The target is a carbonic anhydrase from the yeast Lachancea, an enzyme that interconverts carbon dioxide and bicarbonate.

Target sequence: MSPAATNIFTLTHNSELPDLLEANNTWSEKMTEAHPTLFKDFNAHGQAPHTLFIGCSDSRYNEQCLGVIPGEIFTWKTIANVISDKDLTCRATLEFAINVLKVNKVVVCGHTDCGGINTCLALKREALNDGECSHLYQYLQDVDDLYHEHKEEVKAATNDVAQQSRMLSRLNVAKQYQRLLEIDTVQKALARGDISVYGLLYDVATGRVEQVSNV

The starting design is a helical minibinder of 93 residues: SLEERYRGNPDALEHYRAMAKLAAEIRALRAKGRRSGEEQRRLDRDLNRLGALMVIFVKKFRDNPEEGLRMVERIPDDILTEAQRARLRRMLS

Here is the predicted structure of the unmutated complex.
Amino acid sequence: MSPAATNIFTLTHNSELPDLLEANNTWSEKMTEAHPTLFKDFNAHGQAPHTLFIGCSDSRYNEQCLGVIPGEIFTWKTIANVISDKDLTCRATLEFAINVLKVNKVVVCGHTDCGGINTCLALKREALNDGECSHLYQYLQDVDDLYHEHKEEVKAATNDVAQQSRMLSRLNVAKQYQRLLEIDTVQKALARGDISVYGLLYDVATGRVEQVSNV
Amino acid sequence: SLEERYRGNPDALEHYRAMAKLAAEIRALRAKGRRSGEEQRRLDRDLNRLGALMVIFVKKFRDNPEEGLRMVERIPDDILTEAQRARLRRMLS
């Protein structure tokens, strides 16, 4: 990076707690200037989100990629946006968003250049089973299964690893979308006409979102 | 009838009824020839919801995929695109 553009980010590894608090102060002031009633007249009186956003923990995006402000979206981010009915947090988040908060949209939004997918694509998952990353190793089993299920299709389509990764990211969104549709809370809400469910892919290189084919 | 076939499976019947309701709304919106922006957004939403309900309905046949394949072929052409139907066939295969 050039000295003039060495760091475009607000905080760095060298930041300490006072820097975090000062950055928050600046953010709060800017948010209030742009939306003078947001905190005092809306957020202070509870939340009424319209959408549940399920994404990856990747640092390069969050629900604000949909152009929203605080109060609009209920959010859950996990490594590689994996959805499992065996995950209590997953089930509780869906129940809270759908049955309590009454969102009318559930979005699973994956992204390009996903670290979990890239680890499996590069055949580096087994190296994680070394005592330091044992839970990450176990967690990525789902992503590794996706890779092995689709590896022939993906490798036949292109030799470009970046394109293979993008293809697997789309397939992962489709897989997690399918898992949402297996969850009783989601099925019941769809049958009642309370929600729509979408699969999206965020492109980390452009900041743009596309719909992943879900049917 | 599908109602007679699914008398002993109330969850599958509930999902079929939801699909039929959306199919009727979709047909009504398509029959207009021209739609407002709001009507087009409603149509797009209904198509997406129907697609999700179709996937759920088909998954309820995972233990009897031959029955699921017969059901997929009976869905009216104005509800599913050929691409969507082909995807559902692959999922049941």
């Amino acid at each position: 990076m050039s000295p003039a553009a060495t760091n475009i980010f607000t905080l760095t590894h060298n930041s300490e707690l006072p820097d975090l608090l000062e950055a928050n102060n600046t953010w709060s002031e800017k948010m209030t200037e742009a939306h003078p009633t947001l905190f005092k007249d809306f957020n202070a009186h509870g939340q009424a989100p319209h959408t549940l956003f399920i994404g990856c923990s990747d640092s390069r995006y969050n629900e604000q990629c949909l152009g929203v402000i605080p109060g609009e979206i209920f959010t859950w981010k996990t490594i590689a946006n994996v959805i499992s009915d065996k995950d209590l947090t997953c089930r509780a988040t869906l129940e809270f968003a759908i049955n309590v908060l009454k969102v009318n949209k559930v979005v699973v939004c994956g992204h390009t250049d996903c670290g979990g997918i890239n680890t499996c694509l590069a055949l580096k998952r087994e190296a994680l089973n070394d005592g330091e990353c044992s839970h990450l190793y176990q967690y990525l089993q789902d992503v590794d299964d996706l890779y092995h299920e689709h590896k022939e299709e993906v490798k036949a389509a292109t030799n470009d690893v970046a394109q293979q990764s993008r293809m697997l990211s789309r397939l992962n969104v489709a897989k997690q979308y399918q898992r949402l549709l297996e969850i009783d809370t989601v099925q019941k809400a769809l049958a009642r006409g309370d929600i729509s469910v979408y699969g999206l892919l965020y492109d980390v290189a452009t900041g743009r979102v596309e719909q992943v084919s879900n049917v | 009838s599908l109602e007679e076939r699914y008398r002993g499976n109330p969850d599958a019947l509930e999902h079929y009824r939801a699909m039929a309701k959306l199919a009727a709304e979709i047909r009504a919106l398509r029959a207009k020839g021209r739609r407002s922006g709001e009507e087009q957004r409603r149509l797009d939403r209904d198509l997406n919801r129907l697609g999700a309900l179709m996937v759920i309905f088909v998954k309820k046949f995972r233990d009897n995929p031959e029955e699921g394949l017969r059901m997929v072929e009976r869905i009216p052409d104005d509800i599913l695109t050929e691409a969507q139907r082909a995807r559902l066939r692959r999922m049941l295969s």

The site on the target spans a helical surface from Y177 to A191, a loop from G193 to I195, a strand from S196 to Y198, and nearby residues such as the terminal V215. The binder lays its third helix across this patch, flanked by its second and fifth. All structures and binding outcomes here are computational estimates, and none has been measured.

Each mutant is built from and compared with the best design so far, called the reference. Substitutions are always in the binder.

## Glutamine at 49

After R to Q at position 49, does binding go down? Yes, predicted binding falls steeply. The binder's R49, on helix 3, hydrogen bonds to the target's S196 and to the backbone of G193 and I195. Glutamine is shorter and has fewer hydrogen bond donors, so it probably cannot span that network. The mutant has no reliable bound position.

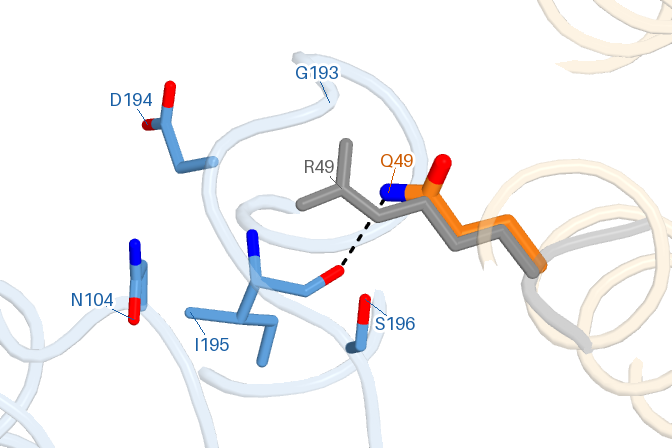
R to Q at position 49, with the old side chain gray, the new one orange, and target residues including G193, I195 and S196 blue. Dashes in these pictures mark polar contacts in a single prediction; only those that persist from model to model count as bonds in the text.

## Positions 14, 45, 49 and 60

Does combining E to H at position 14, R to L at 45, R to F at 49 and K to V at 60 disrupt association? Yes, severe disruption is predicted, with no convincing complex. Phenylalanine cannot make the side-chain hydrogen bonds of the binder's R49. That is a plausible cause, but the other substitutions also alter residues facing the target's A191, S196 and Q187.

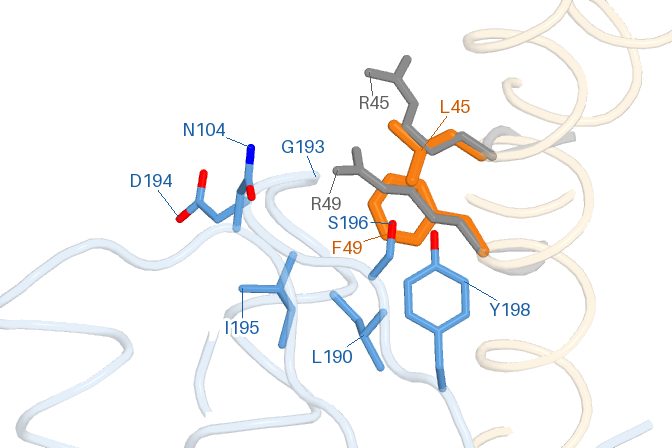
R to F at position 49 and R to L at 45, overlaid on the reference pose near target G193, I195, S196 and Y198.

## Leucine at 45

Which binds more strongly, the reference or a mutant with R to L at position 45? The reference, by a wide predicted margin. The binder's R45 only grazes the target's S196, yet with leucine the docking becomes uncertain. So slight a contact does not explain so large a loss.

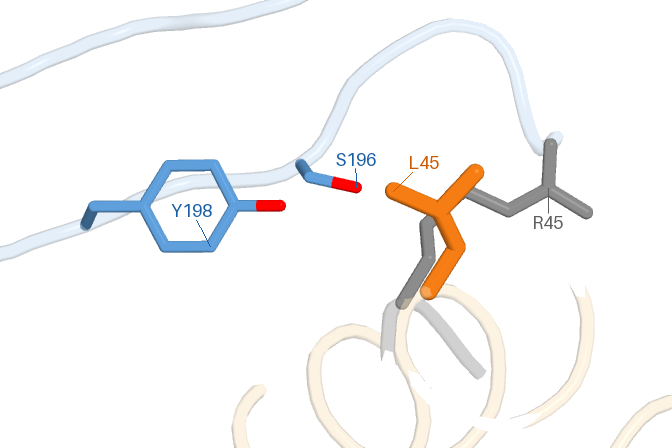
R to L at position 45, beside target S196 and Y198.

## Positions 30, 49, 77 and 84

Is binding damaged by R to E at position 30, R to Q at 49, D to R at 77 and Q to E at 84? It is; predicted binding suffers. Binder positions 30, 77 and 84 make no lasting contact before or after. Q49 keeps a hydrogen bond to the backbone of the target's I195 but loses those to G193 and S196, which suggests glutamine does only part of arginine's job. The contacts leave open why the loss is milder than with Q49 alone.

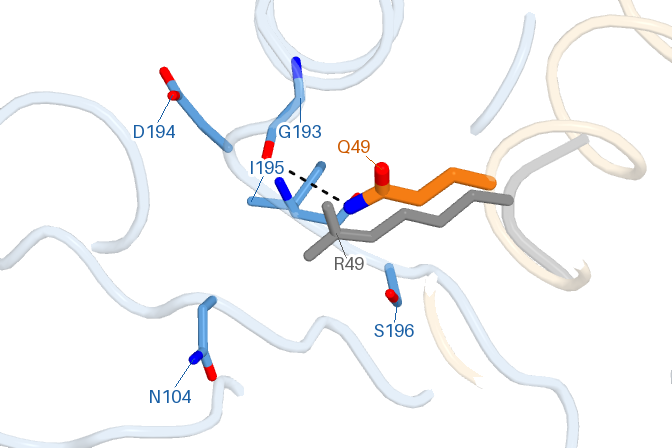
R to Q at position 49, with target N104 and G193 through S196.

## Arginine at 53

After L to R at position 53, how well does the binder bind? Far less well, according to the prediction. The binder's L53 rests against the target's L190, a hydrophobic pairing. Arginine would bring a charge that is costly to shield from water, which may be why no dependable binding arrangement emerges.

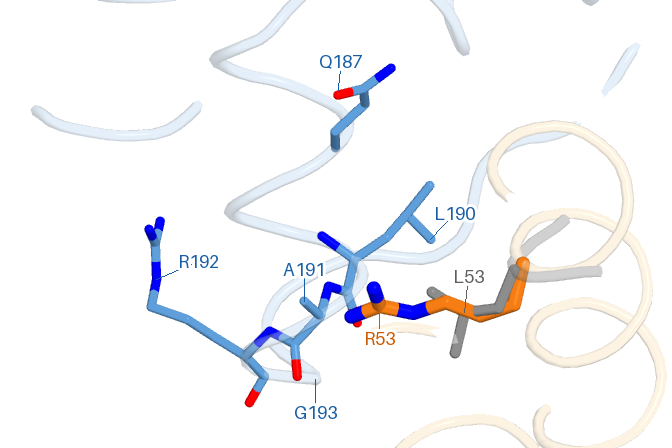
L to R at position 53, overlaid on the reference pose near target Q187, L190 and A191.

## Alanine at 44

Does D to A at position 44 lower binding? No, predicted binding goes up instead, and this mutant becomes the reference. Neither side chain keeps in contact with the target, so the benefit looks indirect. Alanine favors helices more than aspartate does and may steady helix 3. In the new model, the binder's K60 also hydrogen bonds to the target's Q187, which it previously only brushed.

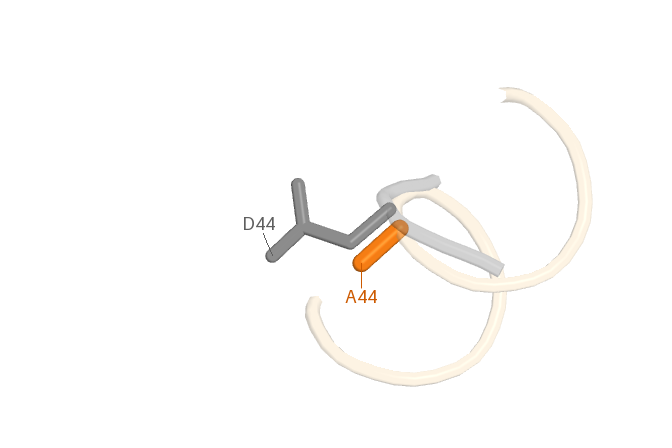
D to A at position 44, with no target residue near enough to draw.

## Positions 15, 49, 51 and 59

Do H to F at position 15, R to Q at 49, G to R at 51 and K to R at 59 disrupt association? Yes, modelled association is badly disrupted, and the binder cannot be placed with confidence. It again gives up R49, while a bulky arginine replaces a glycine lying close to the target's V215. Either could hurt, but the four effects cannot be separated here.

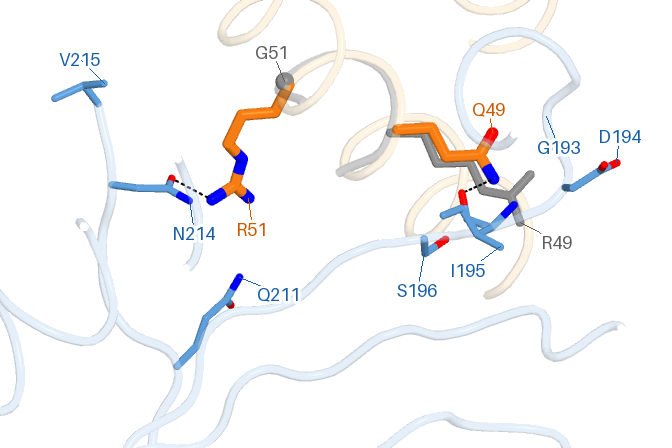
R to Q at position 49 and G to R at 51, with target residues including G193, I195, S196 and V215.

## Glutamate at 11

How does D to E at position 11 rank against the reference? The reference is predicted to bind more strongly. D11, on the binder's helix 2, has no regular partner, whereas the longer glutamate approaches the target's D184. Repulsion between the negative charges may outweigh a new contact between the binder's M91 and the target's V215.

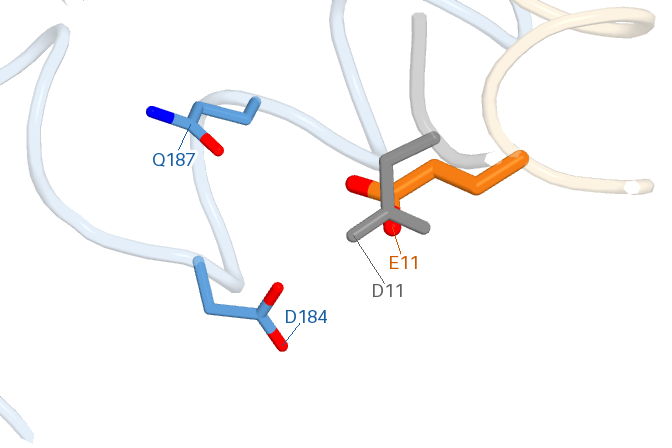
D to E at position 11 near target D184 and Q187, with the old binder overlaid on the new pose.

## Lysine at 49

Does R to K at position 49 damage binding? It does; computed binding suffers heavily, leaving no trustworthy pose. Lysine keeps the positive charge but lacks arginine's flat guanidinium group, which can donate hydrogen bonds in several directions. Charge alone apparently does not satisfy the target's G193, I195 and S196.

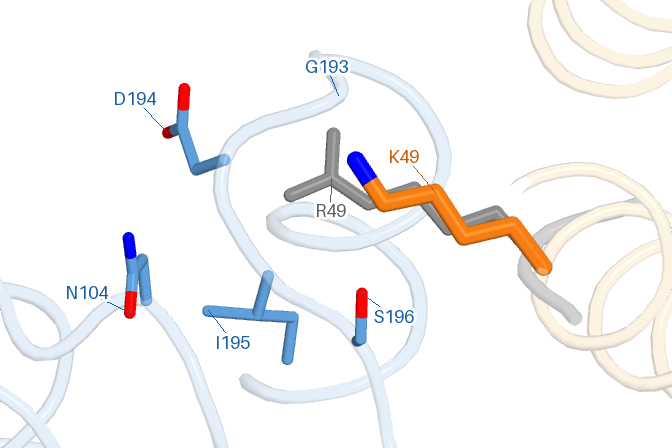
R to K at position 49, with target N104 and G193 through S196.

## Positions 14, 48, 60 and 62

How well does the binder do with E to V at position 14, N to D at 48, K to E at 60 and R to Y at 62? It is expected to bind much less well, and its placement is unresolved. In the reference, these residues meet the target's A191, Y198, Q187 and, faintly, E182, respectively. The mutant is more negative overall, which may suit the acidic E182 region poorly, though no single substitution can be blamed.

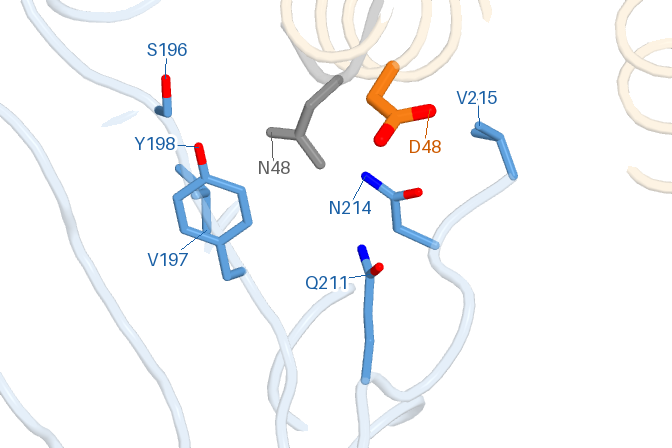
N to D at position 48, overlaid on the reference pose near target V197, Y198 and Q211.

## Positions 15, 52, 53 and 59

Does binding drop after H to R at position 15, A to L at 52, L to I at 53 and K to R at 59? Yes, the predicted drop is large, with no clear binding mode. The binder's small A52 fits against the target's L181 and L190, and its L53 also meets L190. Extra bulk and altered branching could spoil that fit, although the two new arginines may contribute.

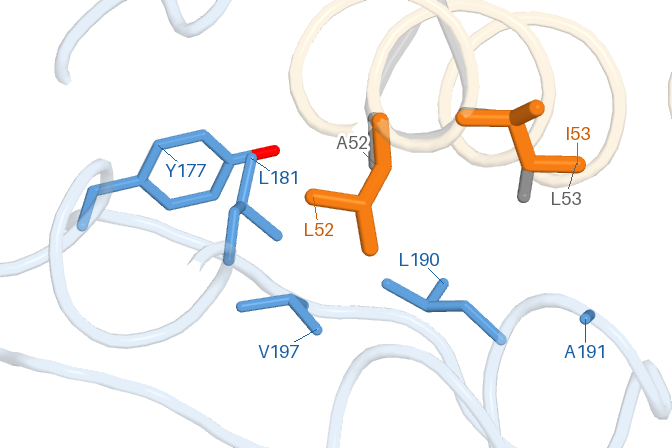
A to L at position 52 and L to I at 53, overlaid on the reference pose near target L181 and L190.

## Positions 11, 15, 20 and 91

Is association disrupted by D to E at position 11, H to F at 15, A to K at 20 and M to L at 91? No, predicted association is promoted, and all four pass into the new reference. Where the binder's H15 only skimmed the target's Q187 and A191, F15 lays its hydrophobic ring against both. Its L91 lightly touches the target's V215, while E11 and K20 make no persistent contact.

The gain comes despite a lost hydrogen bond from the binder's K59 to the target's Q178. F15 is an appealing explanation, but no mutant isolates it.

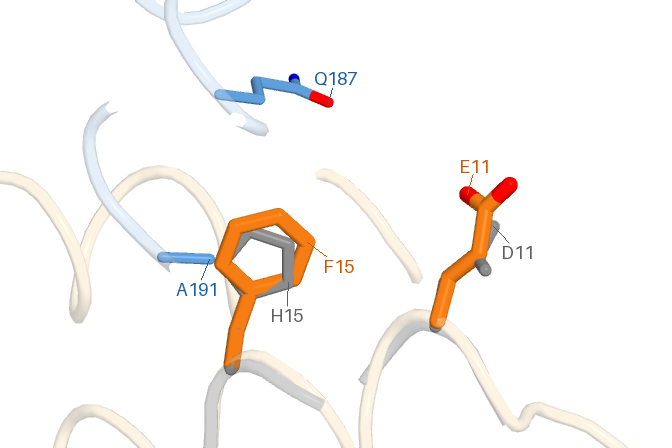
H to F at position 15 and D to E at 11, with target Q187 and A191.

## Phenylalanine at 53

With L to F at position 53, which binds more strongly, mutant or reference? The prediction heavily favors the reference. The ring keeps contact with the target's L190 and adds A191, and the binder's L91 settles against the target's V215. However, the binder's F15 loses its packing on Q187 and A191, and K60 its hydrogen bond to Q187. The larger side chain seems to gain contact at its neighbors' expense.

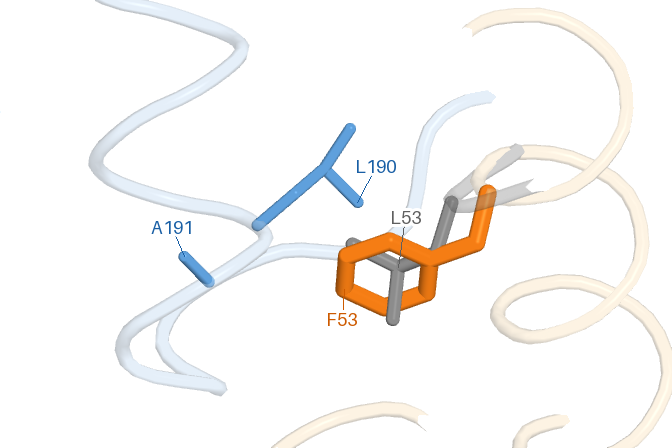
L to F at position 53, beside target L190 and A191.

## Positions 15, 18, 45 and 60

Do F to L at position 15, A to R at 18, R to E at 45 and K to V at 60 harm binding? They do; modelled binding is far weaker, and the complex is poorly defined. The binder's F15 and A18 both sit against the target's A191, where arginine may not fit. Valine cannot replace K60's hydrogen bond to the target's Q187, and the charge at 45 is reversed. Any of these could matter.

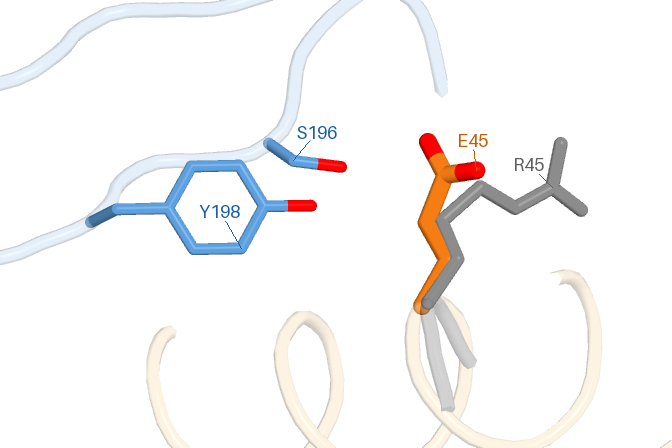
R to E at position 45, overlaid on the reference pose beside target S196 and Y198.

## Lysine at 14

After E to K at position 14, how well does the binder hold on? Less well than before, the prediction suggests. The binder's E14 leans on the target's A191, a contact lysine does not maintain. Its K59 also stops packing against the target's E182, so the charge reversal may shift how the binder sits.

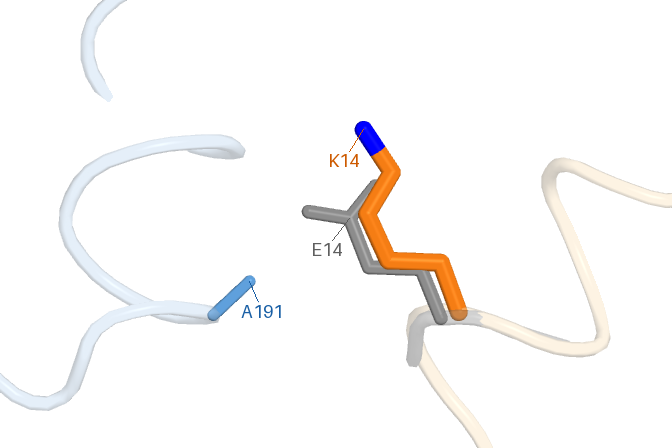
E to K at position 14, with target A191.

## Alanine at 90

Does binding fall with R to A at position 90? No, it is predicted to rise, and the substitution joins the reference. This position on helix 5 has no consistent target contact with either side chain. Elsewhere, the binder's K59 regains its hydrogen bond to the target's Q178. That may help, though the contacts do not show how the two changes are linked.

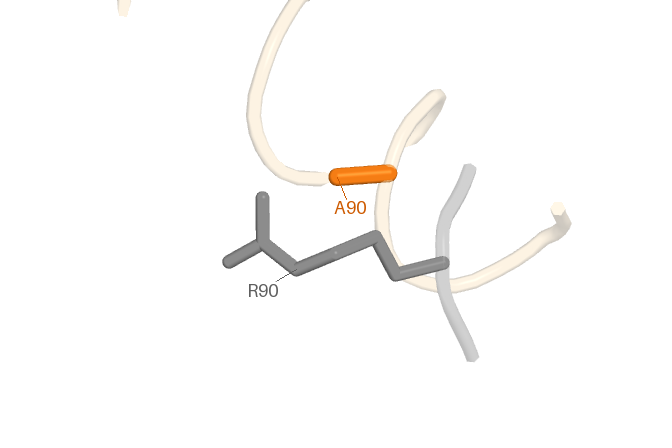
R to A at position 90, with no target residue close enough to show.

## Glutamate at 59

Does K to E at position 59 disrupt association? Yes, computed association weakens greatly. The binder's K59 hydrogen bonds to the target's Q178, lies along L181 and E182, and forms a salt bridge with E182. Glutamate loses all of this and merely brushes the target's Q187, probably because it is shorter and repelled by E182.

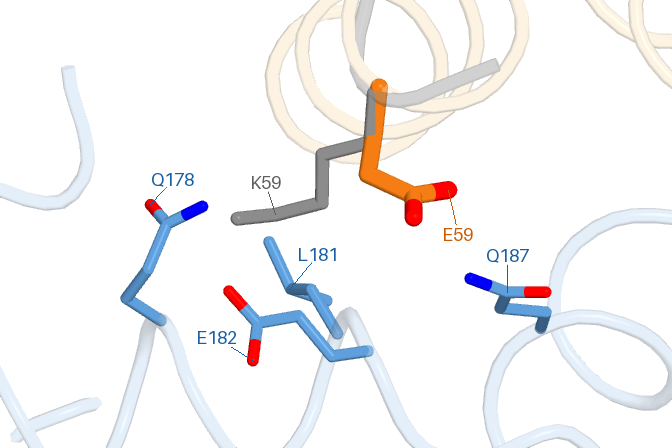
K to E at position 59, with target Q178, L181, E182 and Q187.

## What this target wants

The best design is the reference that gained alanine at 90, and its predicted binding is far better than the start's. It carries D to E at position 11, H to F at 15, A to K at 20, D to A at 44, R to A at 90 and M to L at 91.

Its sequence is: SLEERYRGNPEALEFYRAMKKLAAEIRALRAKGRRSGEEQRRLARDLNRLGALMVIFVKKFRDNPEEGLRMVERIPDDILTEAQRARLRALLS

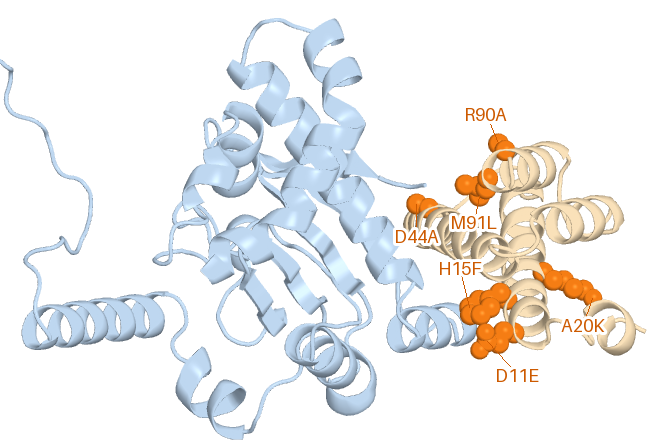
The final complex, with the target pale blue, the binder pale orange, and side chains that differ from the start as orange spheres.

The predictions favor a helix 3 with a hydrophobic middle between two positive anchors. Position 49 wants arginine, to hydrogen bond with the target's G193, I195 and S196, and neither lysine nor glutamine stands in for it. Position 59 suits lysine, facing the target's Q178 and E182. Between them, the binder's A52, L53, V55 and I56 cover the target's L181 and L190, with leucine preferred at 53 over arginine or phenylalanine.

Around this core, the favored design sets E14, F15 and A18 against the target's A191, N48 against its Y198, K60 against its Q187 and R87 against its V215. It keeps R45, which matters more than its light contact suggests, and benefits from alanine at 44 and 90, outside the direct interface. The predictions argue against reversing the charge at 14 or 59, putting leucine at 45, or adding bulk or charge at 53.